Binder variants against a Pseudomonadota sulfotransferase family protein

Target sequence: MKLFVIGFPKSGTTTLNKALEASGMSALHWRQGEKFLGKMIYDAYMAGEDPLRDFADIDCITQADVCLPRHKLNYWPNLDFQIIAAIRRYHPDCLLALNYRDPVKVVSSMNRWLDMRKRFIASDIPGLPKGFGAKDSELLTWIEGHYDACRRLLGSDPNFFEYDIEDPKAPQILSERLGIELAWWGKANVNEAA

Starting binder: RPPTLKEDSLQLLRAHLRQIRREGAPSAVIAAAERFYRSVDRNPEPTANEIGRQADQLAADFPKFAFGLFHKLIDLLEEHDVDNDGDN

Backbone model:
């Protein structure tokens, strides 16, 4: 594993996944076929094994979370510091990337997407216990709290970095850290149905 | 021109209906999937949220036959999302 994203959904994960694939890297985004990455990661971890045991031929995981509580799928390895610590231990050279986005914009996006807020309230999520998330301020606290925790706990780690999805330098930062040249960056040219 | 969200969704729903009929799904499952198809078809400008909610409900009611449709529709909704916001 070369890159594991430890930030939030609604923070450019699809754009990153497409950019990595366009550059010849193998990347996964929330599921692989009928399997959900978050469940696979926790199943491996709970077995006392490498959390990434099932991803030996995969370069990047751009979104590891799934929150579909009606289907009994609620897995957030990207926000769980026990999992992040295990990934660090088994994969000391894997980059941990915080995909920063303005938390106000993240909350606004969550509010517009399907029933996402209802799903969060119904779920125990790292940093957001079940029953929280009904107020925008609670979602902001959750997101800002995770960003702060990443910086405080991982800030001295040479394999941790953050990039702002709205920063025009984001593709340069990613290219330098991955040792590749990103051929495409879709934020300015997002055209998923062109 | 690229297909609209409506056109792509209807194509996926038609393929799903063919598949569950071949699998011998119960008539209640087929009727529910047909109601979903007609709901999208009757709407001139269906939104991602409307399609996603119906897909989730169908998968909750009939997980064996409809969960595969649900996650394929989520991927499709993400492809049509201009803010790159569509996941799970």
């Amino acid at each position: 594993m070369k890159l594991f994203v430890i930030g939030f959904p609604k923070s450019g994960t699809t754009t990153l996944n497409k950019a990595l694939e366009a550059s010849g890297m193998s990347a996964l985004h929330w599921r692989q076929g009928e399997k959900f990455l978050g469940k696979m990661i926790y199943d491996a971890y709970m077995a006392g094994e490498d959390p990434l045991r099932d991803f030996a031929d995969i370069d990047c995981i751009t979104q590891a979370d799934v929150c579909l509580p009606r289907h009994k799928l609620n897995y957030w390895p990207n926000l769980d510091f026990q999992i992040i610590a295990a990934i660090r231990r088994y994969h000391p050279d894997c980059l941990l990337a915080l995909n920063y986005r303005d938390p106000v914009k993240v909350v606004s996006s969550m509010n517009r997407w399907l029933d996402m807020r209802k799903r969060f309230i119904a779920s125990d999520i790292p940093g957001l216990p079940k029953g929280f998330g009904a107020k925008d301020s609670e979602l902001l606290t959750w997101i800002e709290g995770h960003y702060d925790a990443c910086r405080r706990l991982l800030g001295s780690d040479p394999n941790f970095f953050e990039y702002d999805i709205e920063d025009p330098k984001a593709p340069q930062i990613l290219s330098e850290r991955l040792g590749i040249e990103l051929a495409w960056w879709g934020k300015a040219n997002v055209n998923e149905a062109a | 021109r690229p297909p609209t969200l409506k056109e792509d969704s209807l194509q996926l729903l038609r393929a799903h209906l063919r598949q569950i009929r071949r699998e011998g799904a119960p008539s209640a499952v087929i009727a529910a999937a047909e109601r979903f198809y007609r709901s999208v078809d009757r709407n001139p400008e269906p939104t991602a949220n409307e399609i996603g909610r119906q897909a989730d409900q169908l998968a909750a009611d009939f997980p064996k036959f409809a969960f595969g449709l649900f996650h394929k529709l989520i991927d499709l909704l993400e492809e049509h999302d201009v803010d790159n916001d569509g996941d799970n």

The structures and binding effects described here may be plausible, but all are computed and none is measured.

1. I74Q/D81A edits binder helix 4, where I74 rests against target W30 and D81 only grazes target K10 and W113. What this variant does to predicted binding, relative to the starting design, is reduce it sharply. No reliable pose emerges. A polar amide probably makes a poor partner for the tryptophan ring, though D81A may share the blame. The start remains the running best.

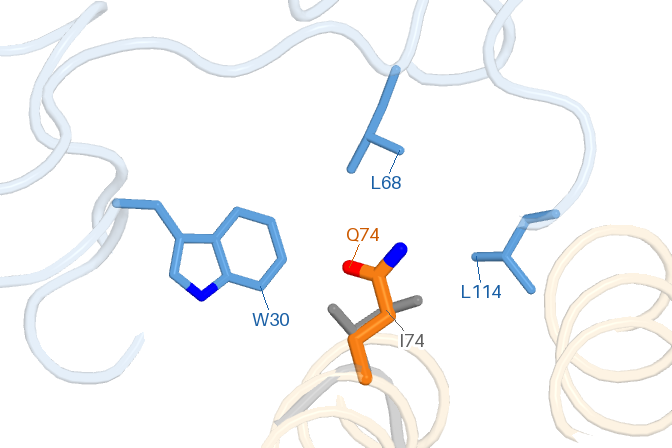
I74Q near target W30, L68 and L114, with the old side chain gray, the new one orange and target residues blue. The close-ups each come from a single predicted structure, whose polar contacts are dashed; some don't hold up in repeat predictions, and the text doesn't count them.

2. P2I/E79K changes a loop proline and a helix 4 glutamate, neither in steady contact with the target. Swapped into the running best, the pair impairs predicted binding. The variant cannot be placed with confidence, and the old contacts do not explain the loss.

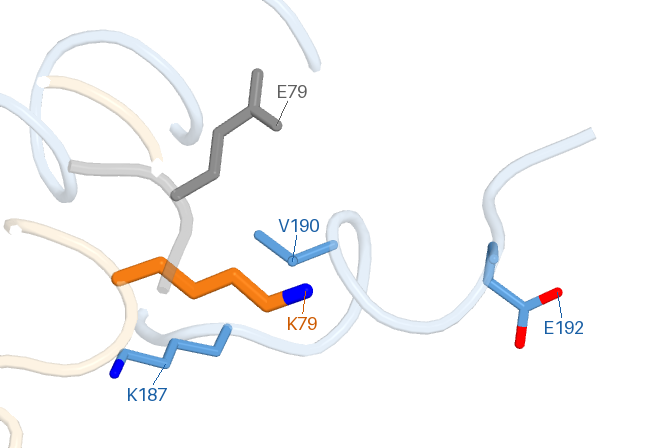
E79K, shown with target K187, V190 and E192.

3. A48M/N84Y enlarges two binder residues: A48 in helix 3, which brushes target L114, and N84 in helix 4, which hydrogen-bonds to target T15. Against the target, this variant is predicted to perform worse than the running best. Its pose is uncertain. Either larger side chain could crowd the interface, and tyrosine may be unable to reproduce the short amide's hydrogen bond.

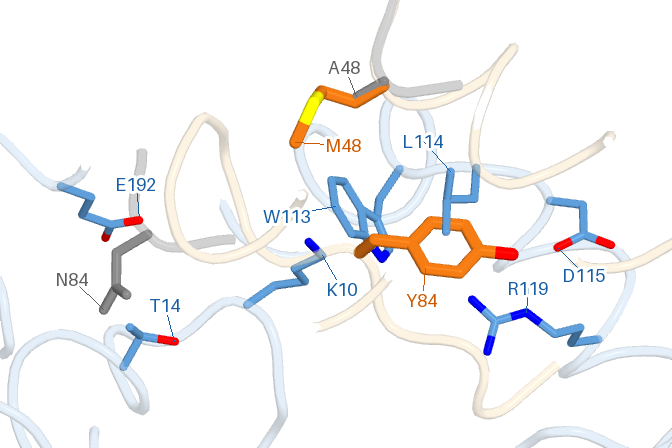
N84Y and A48M, with target residues including K10, T14, W113 and L114.

4. F67V/D81R alters helix 4 at F67, nestled among target F36, L68, H71 and L73, and at D81, on the fringe of target K10 and W113. With these edits, the binder ends up binding worse in the prediction, and no dependable pose is found. Valine probably fills less of the phenylalanine's hydrophobic patch, while arginine could be repelled by target K10.

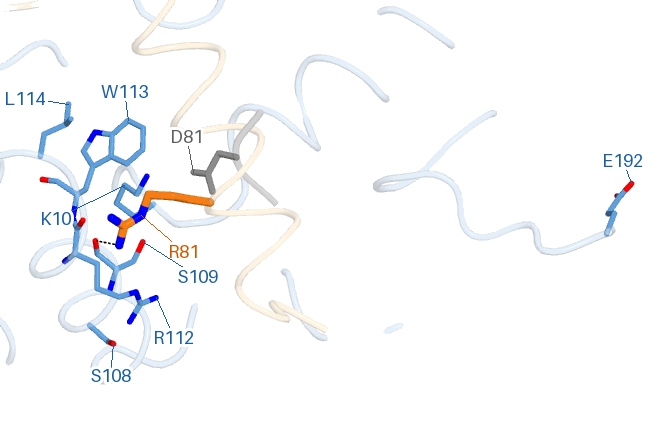
D81R, with target residues including K10, R112 and W113.

5. Q57R/N84D replaces two neutral amides: Q57 in helix 3 hydrogen-bonds to target R70, and N84 to target T15. What the variant does to modelled binding, relative to the running best, is weaken it greatly. Its contacts cannot be assigned. An arginine facing target R70 suggests charge repulsion, but a cost from losing binder N84 is also possible.

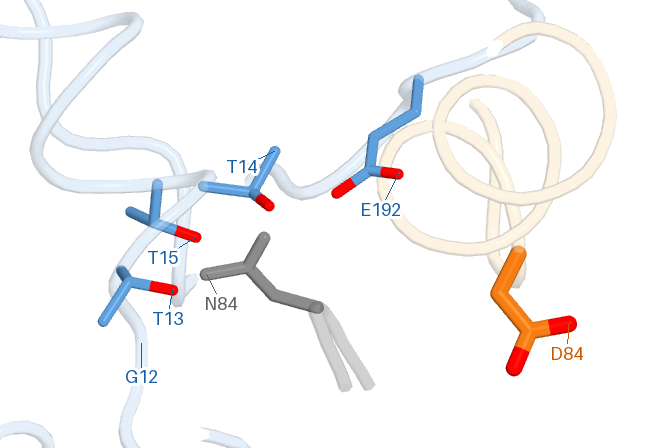
N84D beside target G12, T13, T14 and T15.

6. V82N/D83R sits near the end of helix 4, where V82 lightly touches target V190 and D83 forms a salt bridge with target R112. Swapped into the running best, the change boosts predicted binding. The pose shifts: N82 lies against target T14, while R83 has no steady partner. Binder R53 gains a salt bridge to target D115, and packing against target L114 passes from binder N49 to L77. The benefit may come from this repositioning, with neither edit separately creditable. Both are carried forward.

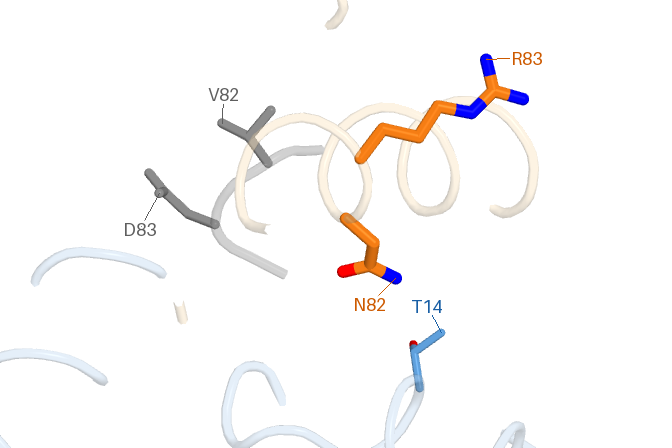
D83R and V82N with target T14, the old binder laid onto the new pose.

7. L77R/E79V changes two helix 4 residues: L77 leans on target L114, and E79, in the current pose, pairs with target K18. Against the target, the variant is predicted to perform far worse than the running best. It has no trustworthy pose. The likely trouble is a charge placed on a hydrophobic contact, a salt bridge removed, or both.

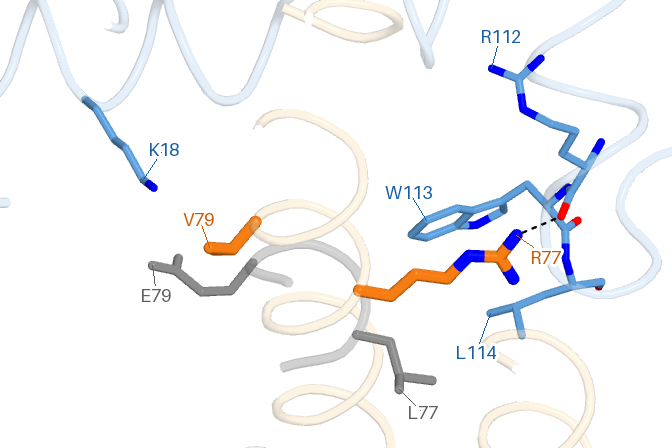
L77R and E79V with target K18, R112, W113 and L114.

8. F70L/H71D edits neighbours in helix 4. Binder F70 contacts target L68 and H71, while the binder's own H71 lies against target W30, R31 and F36 and hydrogen-bonds to R31. As for this pair, the binder ends up with much weaker predicted binding and no well-defined pose. Despite the nearby arginine, aspartate may be costly to bury beside aromatic rings, and leucine may not cover the surface that phenylalanine did.

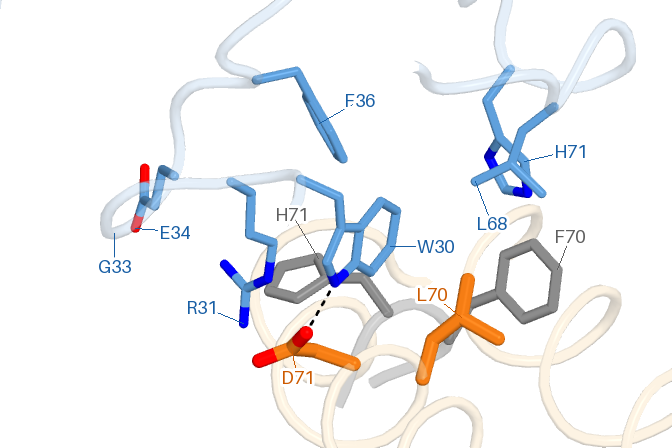
Binder edits H71D and F70L, with target residues including W30, R31, F36, L68 and H71.

9. R53Q/F70V replaces R53 in helix 3, salt-bridged to target D115, and F70, which rests on target L68 and H71. What this variant does to computed binding, compared with the running best, is cut it severely. The complex cannot be modelled reliably. Glutamine lacks the charge for the bridge and valine lacks the reach of the ring, so either could be responsible.

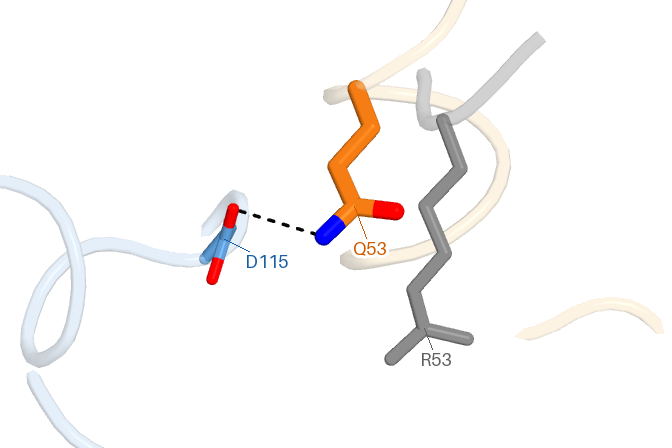
R53Q with target D115.

10. E78A/E79N removes two acids from helix 4: E78 lies along target W113, and E79 bridges to target K18. Introduced into the running best, the change is predicted to impair binding. No pose is firm enough to show new contacts. Alanine presumably offers the tryptophan less surface, and asparagine cannot balance the lysine's charge.

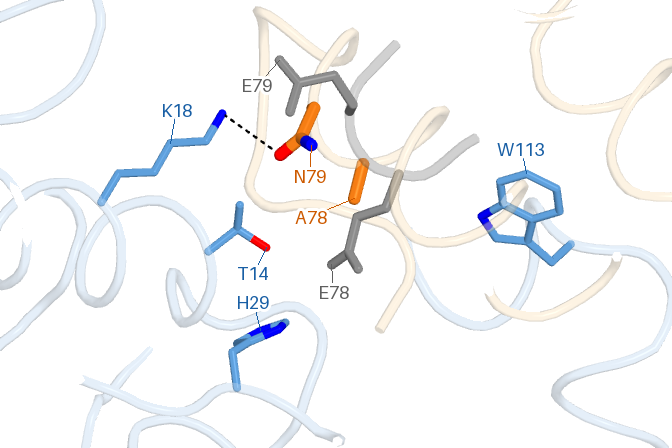
E78A and E79N with target T14, K18, H29 and W113.

11. R53G/A60L edits helix 3, where R53 pairs with target D115 and A60 just reaches target H71. Against the target, the modelled variant performs worse than the running best. L60 packs against target R70 and H71, but G53 makes no lasting contact and the pose moves. Binder D56, F67 and F70 lose their packing against target R70, L73 and H71, respectively. The missing salt bridge, or glycine's tendency to loosen a helix, may outweigh whatever leucine adds.

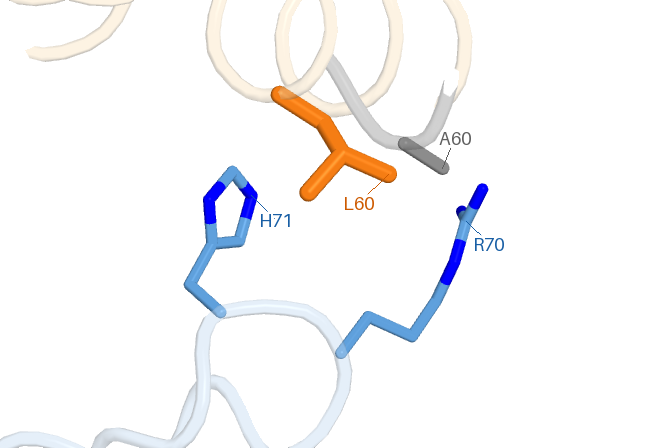
A60L with target R70 and H71.

12. H71L/D85G changes binder H71, which contacts target W30, R31 and F36 and hydrogen-bonds to R31, and loop residue D85, which has no steady partner in the running best. With this pair, the binder ends up binding far better in the prediction. L71 keeps those neighbours, adds target E34 and makes a backbone hydrogen bond with target R31. G85 stays free, and binder N82 trades packing against target T14 for a hydrogen bond to T15. Leucine plausibly suits the aromatic patch better than a polar histidine, though glycine may also help the tail settle. Both edits are carried forward.

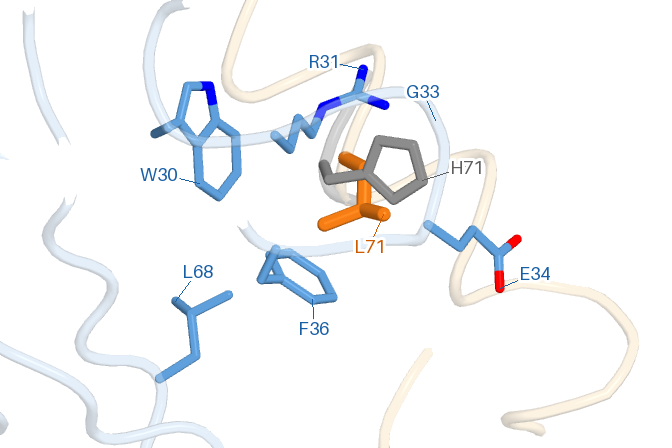
Binder edit H71L, with target residues including W30, R31, E34 and F36.

13. I74H/D87E replaces I74, seated against target W30 and L68, and tail residue D87, which packs against target R101, forms salt bridges with R101 and R112, and hydrogen-bonds to S109. What the variant does to predicted binding, relative to the running best, is reduce it. H74 touches target W30 and L114. E87 keeps the bridge to target R112 but holds R101 only through a backbone hydrogen bond. Binder L71 and D75 lose their packing and hydrogen bond, respectively, with target W30, and F70 loses its packing against target H71. This suggests that histidine unsettles the hydrophobic core, although the tail edit may also contribute.

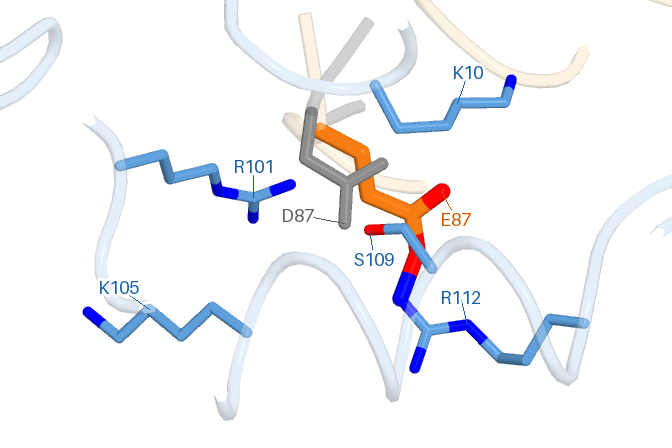
D87E with target K10, R101, K105, S109 and R112.

14. A59L/F70N alters A59 in helix 3, in slight contact with target H71, and F70, packed against target L68 and H71. Swapped into the running best, the change badly impairs computed binding. L59 now presses on target H71, but N70 makes no stable contact. The salt bridges from binder R53 to target D115 and from binder D56 to target R70 disappear, and D56 comes close to the like-charged D115. Every replacement of F70 tried accompanies a large predicted loss, which points to a need for its ring, though each comes with a second edit.

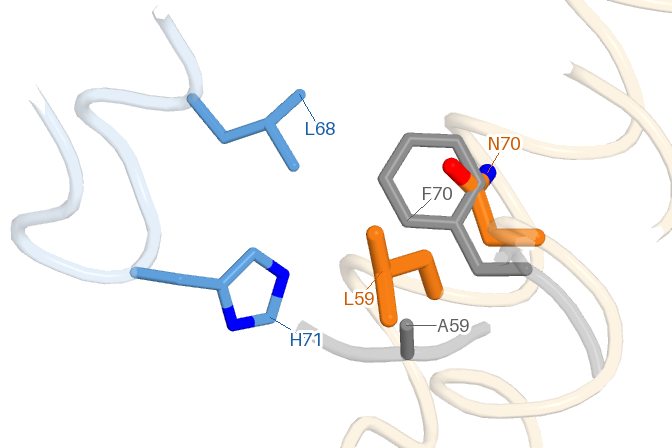
A59L and F70N with target L68 and H71.

15. L77F/N88H changes L77, which contacts target W113 and L114, and the terminal N88, whose backbone hydrogen-bonds to target T13 and T14. Against the target, this variant is expected to perform on par with the running best. F77 keeps the same partners. H88 makes backbone hydrogen bonds with target S11 and G12, packs against G12 and T15, and hydrogen-bonds to T15. Both edits seem to exchange comparable interactions, and neither is kept.

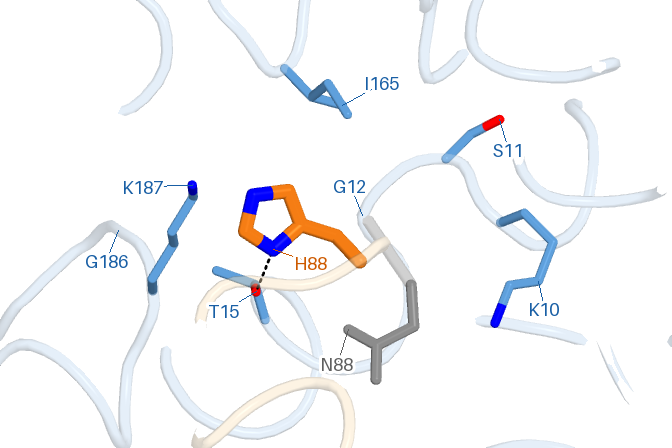
N88H, with target residues including S11, G12 and T15.

16. A60M/L71I edits A60, which skims target R70 and H71, and L71, lodged among target W30, R31, E34 and F36. As for these edits, the binder ends up with better predicted binding. M60 packs against target R70 and H71, while I71 retains the leucine's packing partners without its backbone hydrogen bond. Methionine may fill a gap left by alanine. Leucine reaches the same residues in variant 11, but there binder R53 is lost as well. The two edits' shares are unknown, and both are carried forward.

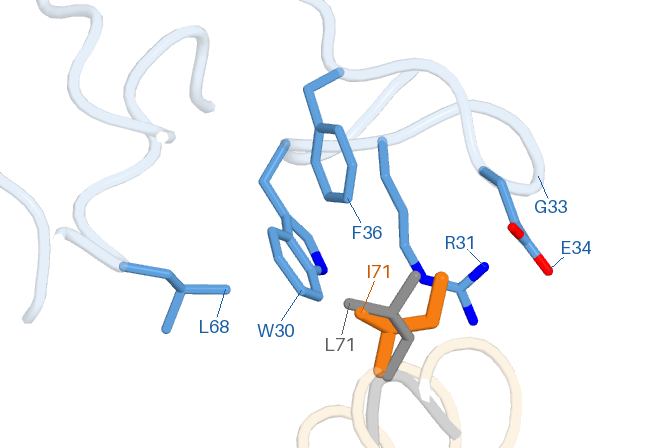
L71I, with target residues including W30, R31, E34 and F36.

17. P3I/G68N replaces loop residue P3, which has no steady target contact, and G68 in helix 4, at the edge of target E34. What this variant does to predicted binding, relative to the running best, is essentially nothing. I3 remains unengaged, N68 lies against target E34, and binder N88 loses a hydrogen bond to target K10. These peripheral changes may cancel or simply matter little. The edits are not kept.

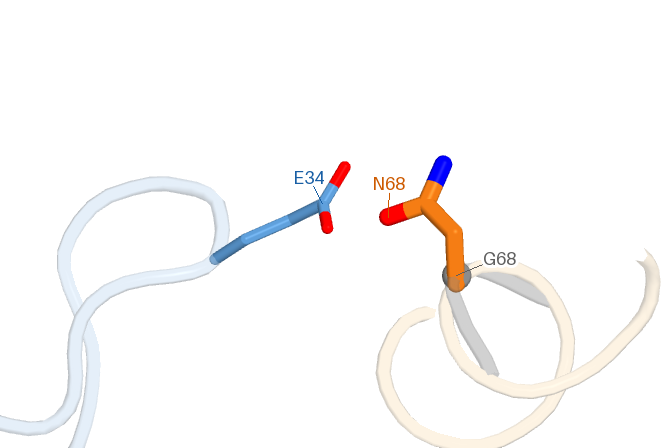
G68N with target E34.

The overall best is variant 16, which differs from the start by A60M/H71I/V82N/D83R/D85G. It has a confidently modelled interface and is predicted to bind far better than the start.

Final binder: RPPTLKEDSLQLLRAHLRQIRREGAPSAVIAAAERFYRSVDRNPEPTANEIGRQADQLAMDFPKFAFGLFIKLIDLLEEHDNRNGGDN

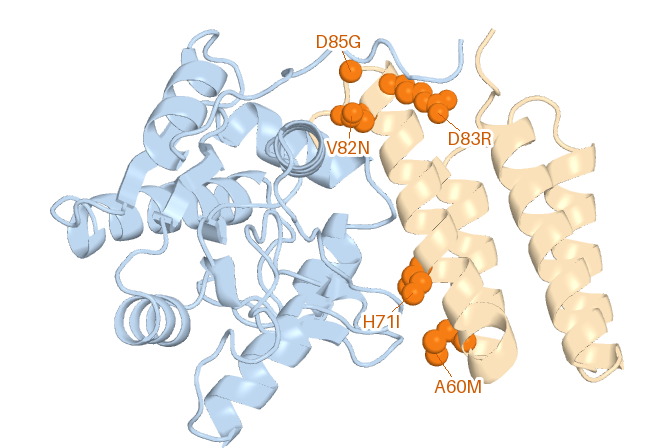
The whole final complex, with the target pale blue, the binder pale orange and side chains that differ from the start as orange spheres.

The predictions favor a hydrophobic face on binder helix 4. Aromatic F67 and F70 together cover target F36, L68, H71 and L73. Leucine or isoleucine at binder position 71 and isoleucine at 74 suit the surface around target W30, and leucine or phenylalanine at 77 suits target W113 and L114. On helix 3, methionine at 60 extends the packing to target R70 and H71.

Around this core, the predictions favor complementary charges: binder R53 opposite target D115, and binder D56, D75, E79, D81 and D87 opposite target R70, R31, K18, K10 and R101, respectively. Binder N49 and Q57 add hydrogen bonds through neutral amides, E78 lies against target W113, and the tail's backbone pairs with target S11 through T14.

Because all edits come in pairs, preferences at single positions remain inferences. Within that limit, the predictions argue against shrinking binder F67 or F70, placing polar or charged side chains at 70, 71, 74 or 77, setting a positive charge opposite target K10 or R70, and giving up the salt bridges of binder R53 and E79.